# Mutating a nanobody against a Vagococcus DUF2187 protein

Target, a DUF2187 domain-containing protein from Vagococcus (possibly one domain of it): MIGVNKDNVELGEKYNCKTSLLEREFSGTIIAKYENTCIVELLSCAFEDSQKALEYNNRFVIGFNDLA

Starting binder, a 126-residue nanobody: QVQLVESGGGLVQAGDSLRLSCAASGRTSRLIATGWFRQALGKEREFVAVIDSRSGSTYYTDSVKGRFTISRDNAKNTVYLQMNSLKPEDTAVYYCARSTTAAGDYYYDPEIYNYWGQGTQVTVSS

Backbone model:
């Protein structure tokens, strides 16, 4: 199975994401792609993360290895 | 839009101190992180320091730890880099960069910063 990497990540597509800034994984869409990371706009997250996600503008820098 | 203006650079002797300022203007309410980067002649731009606007957490590249301090004045929308015990190898153009996106562990990557200043020259003579 081919994992998520720069070459197969597509702008506007939905991914499950991991970040140390939140308690749980969240779902979001890719709005920018860089060499080693991308910018993900949050679509949904666990209730315990919603206030913190809002304080972070619902946008996160996510490494390709943290997408699924 | 956000505009960033660095100031405070100059020519100093080894062992001296300087304080750089990064003033932000425009729609600044959503800024999360401010980083300082530097670029010496003929070298790649490198990470120096960052401060998170929410937590106040700071991180530094190893070569400046204990000598440089990043701080913030919320009332002035300004971030400072206090540079003590300057060395000739600190000579570079210093750039302020700010982000509206939460960087997590990627604070050292210049690509994640949305806004950049014009740079201020710091020259440290031996």
């Amino acid at each position: 199975m081919i994992g998520v990497n720069k070459d197969n990540v597509e702008l506007g597509e939905k991914y499950n994401c991991k970040t140390s800034l939140l308690e749980r994984e969240f779902s979001g869409t890719i709005i920018a792609k860089y060499e080693n990371t991308c910018i993900v706009e949050l679509l949904s997250c666990a209730f315990e993360d919603s206030q913190k996600a809002l304080e972070y503008n619902n946008r996160f820098v996510i490494g390709f290895n943290d997408l699924a | 839009q956000v505009q960033l203006v660095e100031s405070g650079g100059g020519l100093v002797q080894a062992g001296d101190s300087l304080r750089l300022s990064c003033a932000a203007s425009g729609r600044t309410s959503r800024l999360i992180a401010t980083g300082w980067f530097r670029q010496a002649l003929g070298k790649e731009r490198e990470f120096v320091a960052v401060i998170d606007s929410r937590s106040g957490s700071t991180y530094y590249t190893d070569s400046v730890k204990g000598r440089f301090t990043i701080s913030r004045d919320n009332a002035k929308n300004t971030v400072y880099l206090q540079m003590n015990s300057l060395k000739p190898e600190d000579t570079a153009v210093y750039y302020c960069a700010r982000s509206t996106t939460a960087a997590g562990d990627y604070y050292y990557d210049p690509e994640i910063y949305n806004y950049w200043g014009q740079g201020t020259q710091v020259t440290v003579s031996s």

The site on the target combines a helix carrying Glu55 and Tyr56, a strand from Arg59 to Ile62, and a loop from Tyr34 to Thr37. The nanobody's CDR1 and CDR2 loops meet the helix and neighbouring Asn57, while CDR3 lies along the strand and reaches the loop. Numbering runs sequentially along each chain, without an antibody scheme.

All structures and binding effects here are computed, and none is measured. Each candidate is compared with the parent sequence, the best design up to that point.

## Ala102 to Phe

How would binding shift if the binder took on Ala102 to Phe?

Result: It would likely weaken. In CDR3, Ala102 rests against the target's Tyr56 and Phe60, and its backbone hydrogen bonds to the backbones of Arg59 and Val61. The mutant cannot be placed reliably on the target. A phenyl ring may be too large where the two main chains run so close.

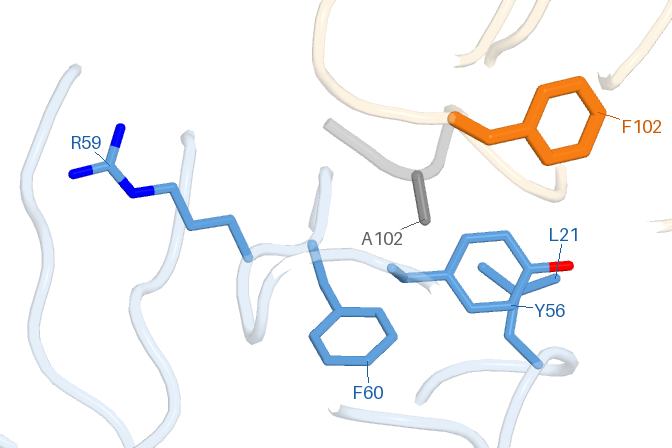
Ala102 to Phe near the target's Tyr56, Arg59 and Phe60, with the old side chain gray, the new one orange and target residues blue. The close-ups each come from a single predicted structure, whose polar contacts are dashed; the discussion ignores those that don't recur across predictions.

## Tyr106 to Leu

Does Tyr106 to Leu make this a weaker binder?

Result: Yes, it is predicted to be weaker. This CDR3 tyrosine covers the target's Thr37, Val61 and Gly63, and with leucine the modelled complex becomes uncertain. Leucine is hydrophobic but has neither a flat ring nor a hydroxyl, so hydrophobicity alone seems insufficient.

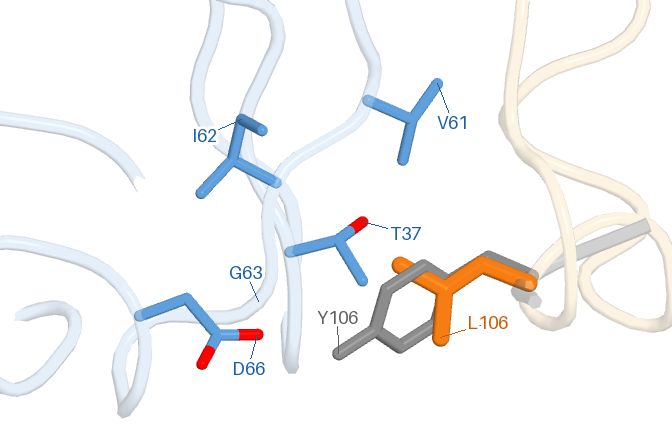
Tyr106 to Leu beside the target's Thr37, Val61 and Gly63.

## Ala103 to Pro

True or false: the Ala103 to Pro candidate would outperform the parent sequence.

Result: False, the two are predicted to roughly tie. Either residue only grazes the target's Val61, which may explain the tolerance. Elsewhere, the binder's Arg54 gains contact with Tyr56 and its Thr101 with Val61, to no clear benefit. The parent sequence stays.

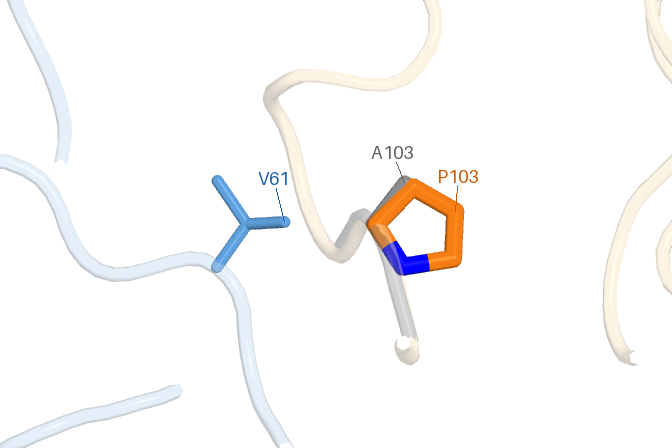
Ala103 to Pro next to the target's Val61.

## Gly104 to Asn

Is Gly104 to Asn neutral for binding?

Result: No, it is predicted to be detrimental. Gly104 just brushes the target's Leu21, and the mutant has no dependable placement. So faint a contact explains little, but CDR3 may need the backbone angles or tight clearance that glycine allows.

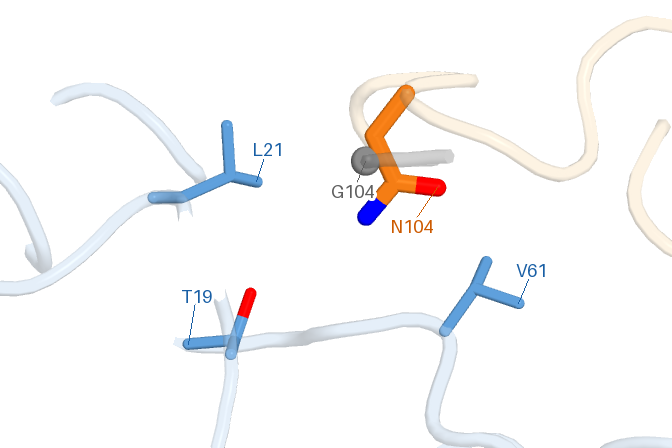
Gly104 to Asn near the target's Thr19, Leu21 and Val61.

## Ile112 to Met

If the parent sequence acquires Ile112 to Met, which way does binding move?

Result: Downward, most likely. Late in CDR3, Ile112 makes a hydrophobic contact with the target's Val61. The methionine model is too uncertain to interpret, though a compact, branched side chain may fit better than a long, flexible one.

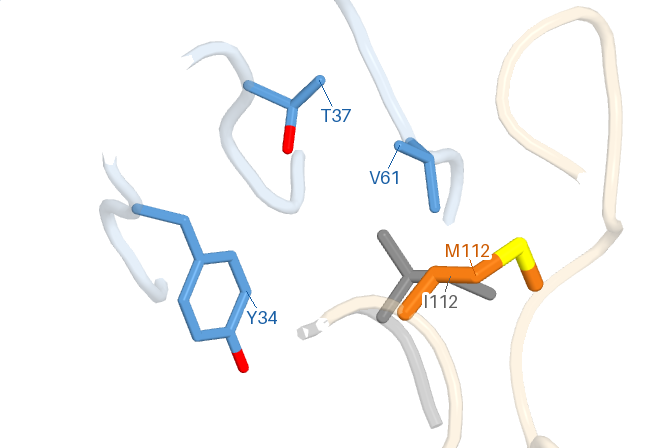
Ile112 to Met among the target's Tyr34, Thr37 and Val61.

## Asp105 to Asn and Asp109 to Ser

How would binding respond to Asp105 to Asn together with Asp109 to Ser?

Result: It would likely weaken. These CDR3 aspartates lie at the fringe, Asp105 skimming the target's Ser20 and Asp109 its Thr37. Removing both charges leaves the binder's position unresolved. The contacts do not say why, or which mutation is responsible.

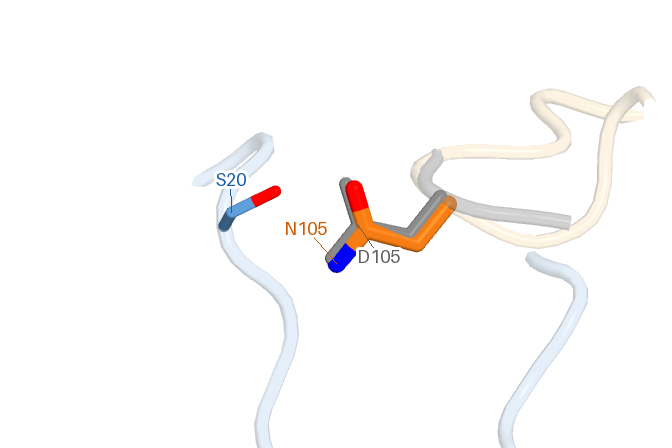
Asp105 to Asn beside the target's Ser20.

## Arg54 to Val

Would Arg54 to Val leave the binder with a weaker hold?

Result: No, the predicted hold is stronger. In CDR2, Arg54 hydrogen bonds to the backbone of the target's Glu55. Valine gives up that bond and nestles against Glu55 and Tyr56. A small nonpolar group plausibly suits this helix surface better than a long, charged one that must be held still. This candidate becomes the parent sequence.

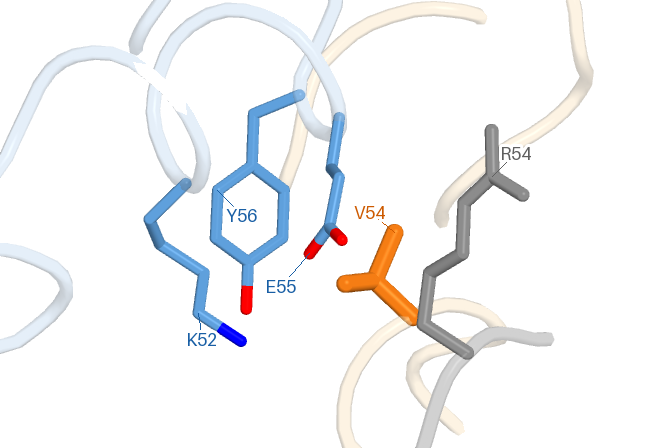
Arg54 to Val near the target's Lys52, Glu55 and Tyr56.

## Arg30 to Phe

True or false: Arg30 to Phe would improve on the parent sequence.

Result: False, it is expected to underperform. In this parent sequence, CDR1's Arg30 leans on the target's Glu55 and hydrogen bonds to its backbone. Phenylalanine loses both interactions, keeping only the bond from its own backbone to Asn57. Its ring cannot replace arginine as a hydrogen bond donor.

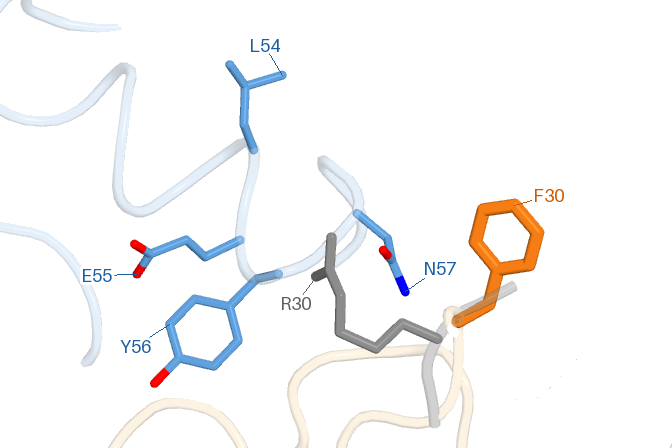
Arg30 to Phe near the target's Glu55, Tyr56 and Asn57.

## Tyr106 to Thr

Is Tyr106 to Thr a neutral mutation?

Result: No, the prediction is a large loss, and the model settles on no trustworthy arrangement. Threonine keeps a hydroxyl but is probably much too short to span the target's Thr37, Val61 and Gly63 as tyrosine does.

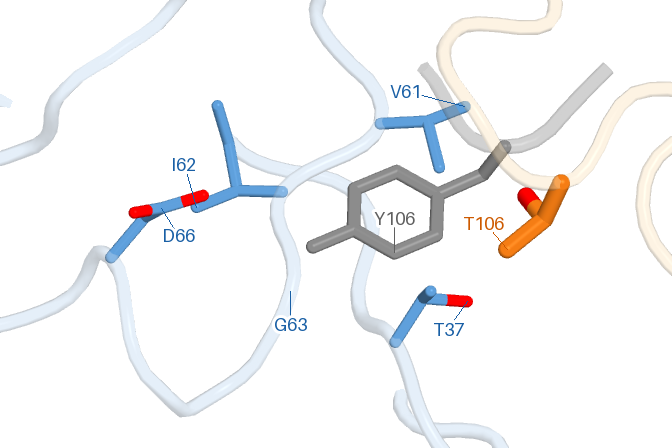
Tyr106 to Thr with the target's Thr37, Val61 and Gly63.

## Arg30 to Ala

Suppose the parent sequence acquires Arg30 to Ala. Where does binding go?

Result: Most likely down. Like phenylalanine, alanine keeps the backbone bond to the target's Asn57 and loses Glu55. Since large and small replacements both fall short, arginine's polar reach probably matters more than bulk.

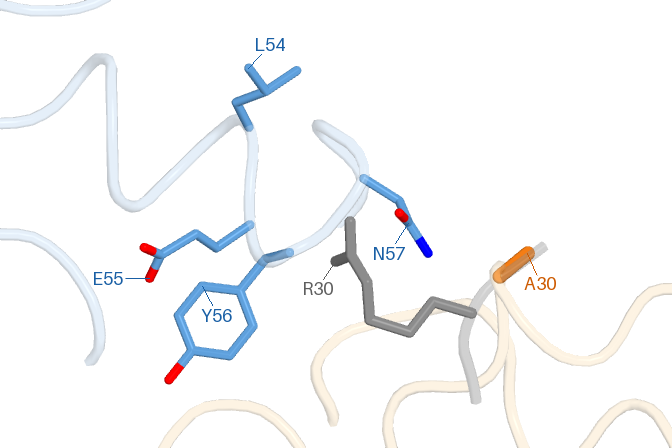
Arg30 to Ala near the target's Glu55, Tyr56 and Asn57.

## Thr101 to Met and Tyr106 to Ser

How would binding shift with Thr101 to Met plus Tyr106 to Ser?

Result: It would likely weaken a great deal. Met101 keeps threonine's contacts with the target's Ile39, Arg59 and Val61 but loses Phe60. Ser106 hardly reaches Thr37 and Val61 and leaves Gly63 behind. Earlier results make the missing tyrosine the likelier cause, though this pair cannot separate the two.

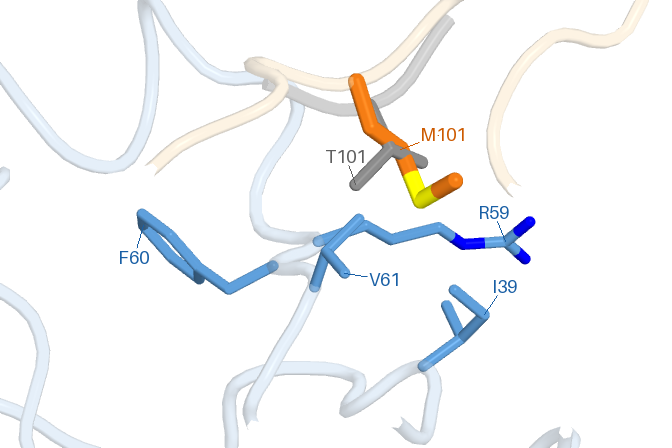
Thr101 to Met among the target's Ile39, Arg59, Phe60 and Val61.

## Thr101 to Trp and Asp109 to Tyr

Do Thr101 to Trp and Asp109 to Tyr together make a weaker binder?

Result: No, they make a far stronger one by prediction. Trp101 trades the target's Phe60 for Tyr34 while retaining Ile39, Arg59 and Val61. Tyr109 lies against Asn36 and Thr37, which the aspartate only skimmed.

Elsewhere in CDR3, Asp105 now hydrogen bonds to the target's Ser20, and Tyr106 contacts Ile62 and bonds to Asp66, although Glu111 loses its bond to the Glu35 backbone. The broad rings may help seat the whole loop, but neither can be credited alone. Both enter the parent sequence.

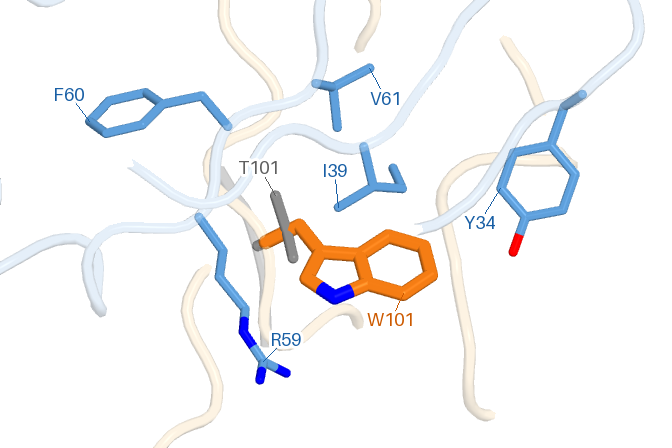
Thr101 to Trp among the target's Tyr34, Ile39, Arg59, Phe60 and Val61.

## Ala103 to Asp and Ile112 to Met

True or false: combining Ala103 to Asp with Ile112 to Met would beat the parent sequence.

Result: False, it is predicted to fall far behind. Asp103 presses a charge against the target's nonpolar Val61, which alanine only grazed. Met112 keeps Val61 but swaps Thr37 for Tyr34. The binder's Asp105 also loses Ser20, and Tyr106 loses Ile62 and Asp66. Met112 was unfavorable alone in an earlier parent sequence, so the aspartate need not bear all the blame.

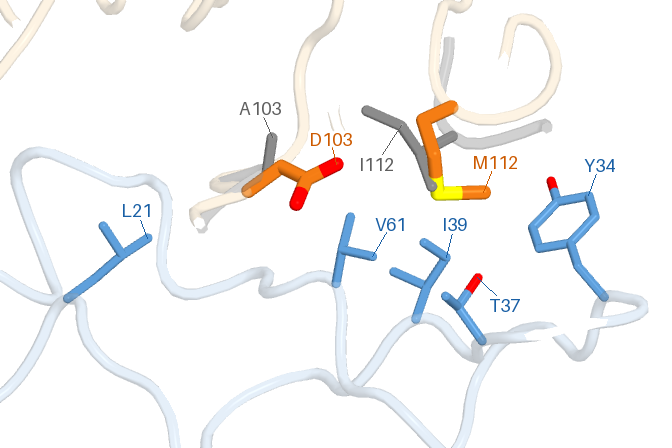
Ala103 to Asp and Ile112 to Met near the target's Tyr34, Thr37 and Val61.

## Ile32 to Val

Is Ile32 to Val neutral as far as binding goes?

Result: No, it is predicted to be beneficial. In CDR1, Ile32 touches the target's Tyr56 and Asn57, whereas valine, one carbon smaller, keeps only Tyr56. The binder's Trp101 also loses Val61. These losses do not explain the gain, though a less crowded fit is possible. Val32 is carried forward.

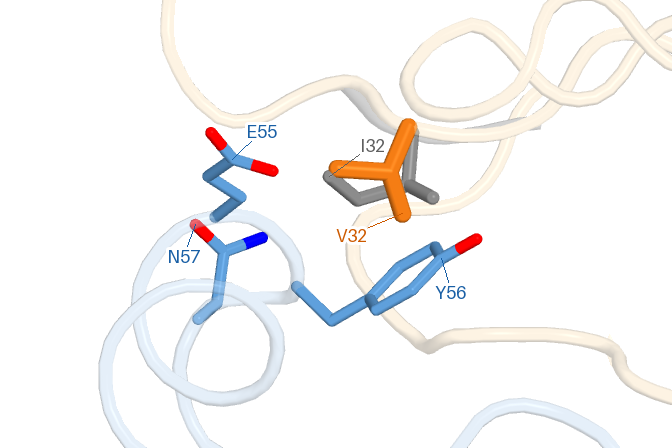
Ile32 to Val beside the target's Glu55, Tyr56 and Asn57.

## Tyr106 to Trp and Tyr109 to Arg

If the parent sequence acquires Tyr106 to Trp and Tyr109 to Arg, which direction does binding take?

Result: Downward, most likely. Trp106 still covers the target's Thr37, Val61 and Gly63, but loses Ile62 and tyrosine's hydrogen bonds to Asp66 and the Gly63 backbone. Arg109 keeps Asn36 and loses Thr37. The binder's Trp101 also parts from Tyr34, and Glu111 stops bonding to Asn36. Either mutation could contribute.

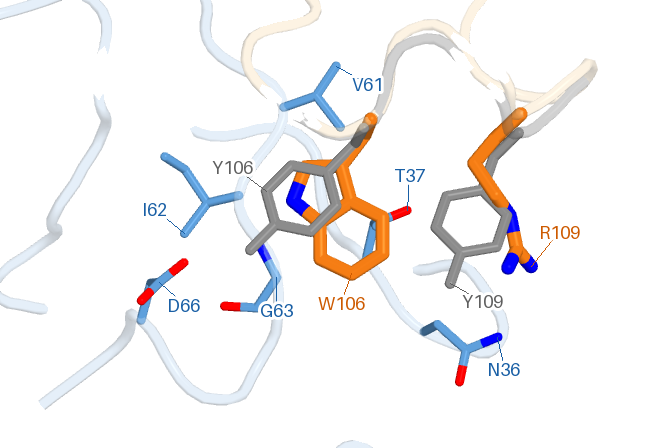
Tyr106 to Trp and Tyr109 to Arg near the target's Asn36, Thr37, Gly63 and Asp66.

## Tyr109 to Lys

What would Tyr109 to Lys do to binding?

Result: It would likely weaken it. Lysine reaches the target's Thr37 but not Asn36, and the binder's Glu111 loses its contact and hydrogen bonds with Asn36 too. This suggests the ring both covers that loop and supports the nearby polar contacts.

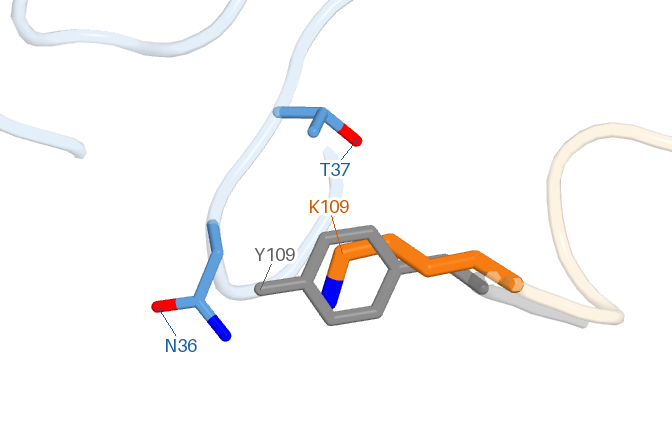
Tyr109 to Lys beside the target's Asn36 and Thr37.

## Ala103 to Met and Glu111 to Asn

Is the binder weaker with Ala103 to Met and Glu111 to Asn?

Result: Yes, weaker in the prediction. Met103 merely grazes the target's Val61, as alanine does. Glu111 sits against Tyr34 and hydrogen bonds to the backbones and side chains of Asn36 and Thr37, while the shorter, uncharged Asn111 keeps only a faint touch on Tyr34. The binder's Trp101 shifts from Tyr34 to Val61, and Ile112 from Thr37 to Tyr34. The lost bonds are the likeliest cause, though neither mutation is tested alone.

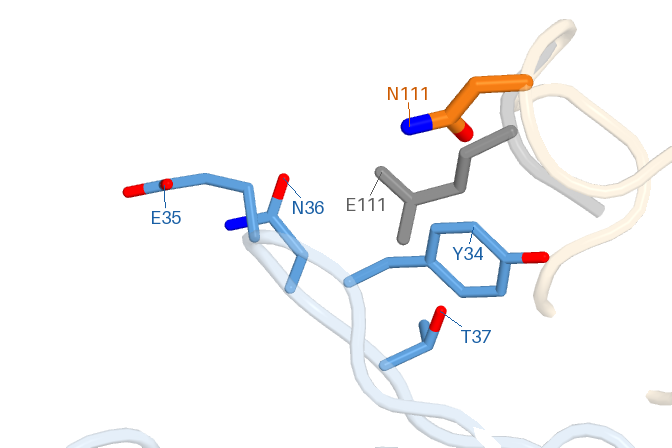
Glu111 to Asn near the target's Tyr34, Asn36 and Thr37.

## The resulting design

The best design carries Ile32 to Val, Arg54 to Val, Thr101 to Trp and Asp109 to Tyr. Its interface is modelled with confidence, and its predicted binding is far better than the starting binder's.

Final sequence: QVQLVESGGGLVQAGDSLRLSCAASGRTSRLVATGWFRQALGKEREFVAVIDSVSGSTYYTDSVKGRFTISRDNAKNTVYLQMNSLKPEDTAVYYCARSTWAAGDYYYYPEIYNYWGQGTQVTVSS

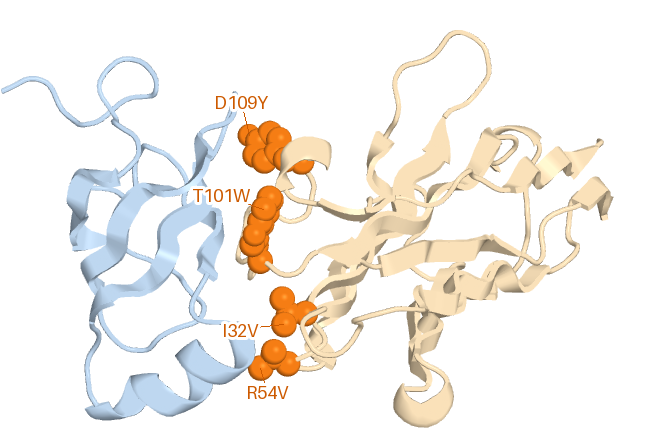
The final complex, with the target pale blue, the binder pale orange and side chains that differ from the start as orange spheres.

## What this target wants

At the target's helix, the predictions favor compact hydrophobic residues: binder Val32 and Val54 against Tyr56, which the binder's Asp52 also hydrogen bonds. They prefer Arg30 to phenylalanine or alanine, although in the final model it contacts Asn57 instead of Glu55 and lies near the like charge of Arg59.

Along the strand, they favor small Ala102 pairing its backbone with the target's Arg59 and Val61, glycine at 104, and branched Ile112 against Val61. Binder Tyr106 appears central, offering a ring for the surface around Val61 and a hydroxyl for hydrogen bonding near Gly63 and Asp66.

Around the target's Tyr34 to Thr37 loop, they favor binder Trp101 and Tyr109, whose gain comes as a pair, and Glu111 bonding to Asn36 and Thr37.

In the binder, the predictions argue against bulk at 102, replacing Gly104 or Tyr106, methionine at 112 and long basic side chains at 109. Evidence from paired mutations also cautions against aspartate at 103, shortening Glu111, and neutralizing Asp105, which bonds to the target's Ser20.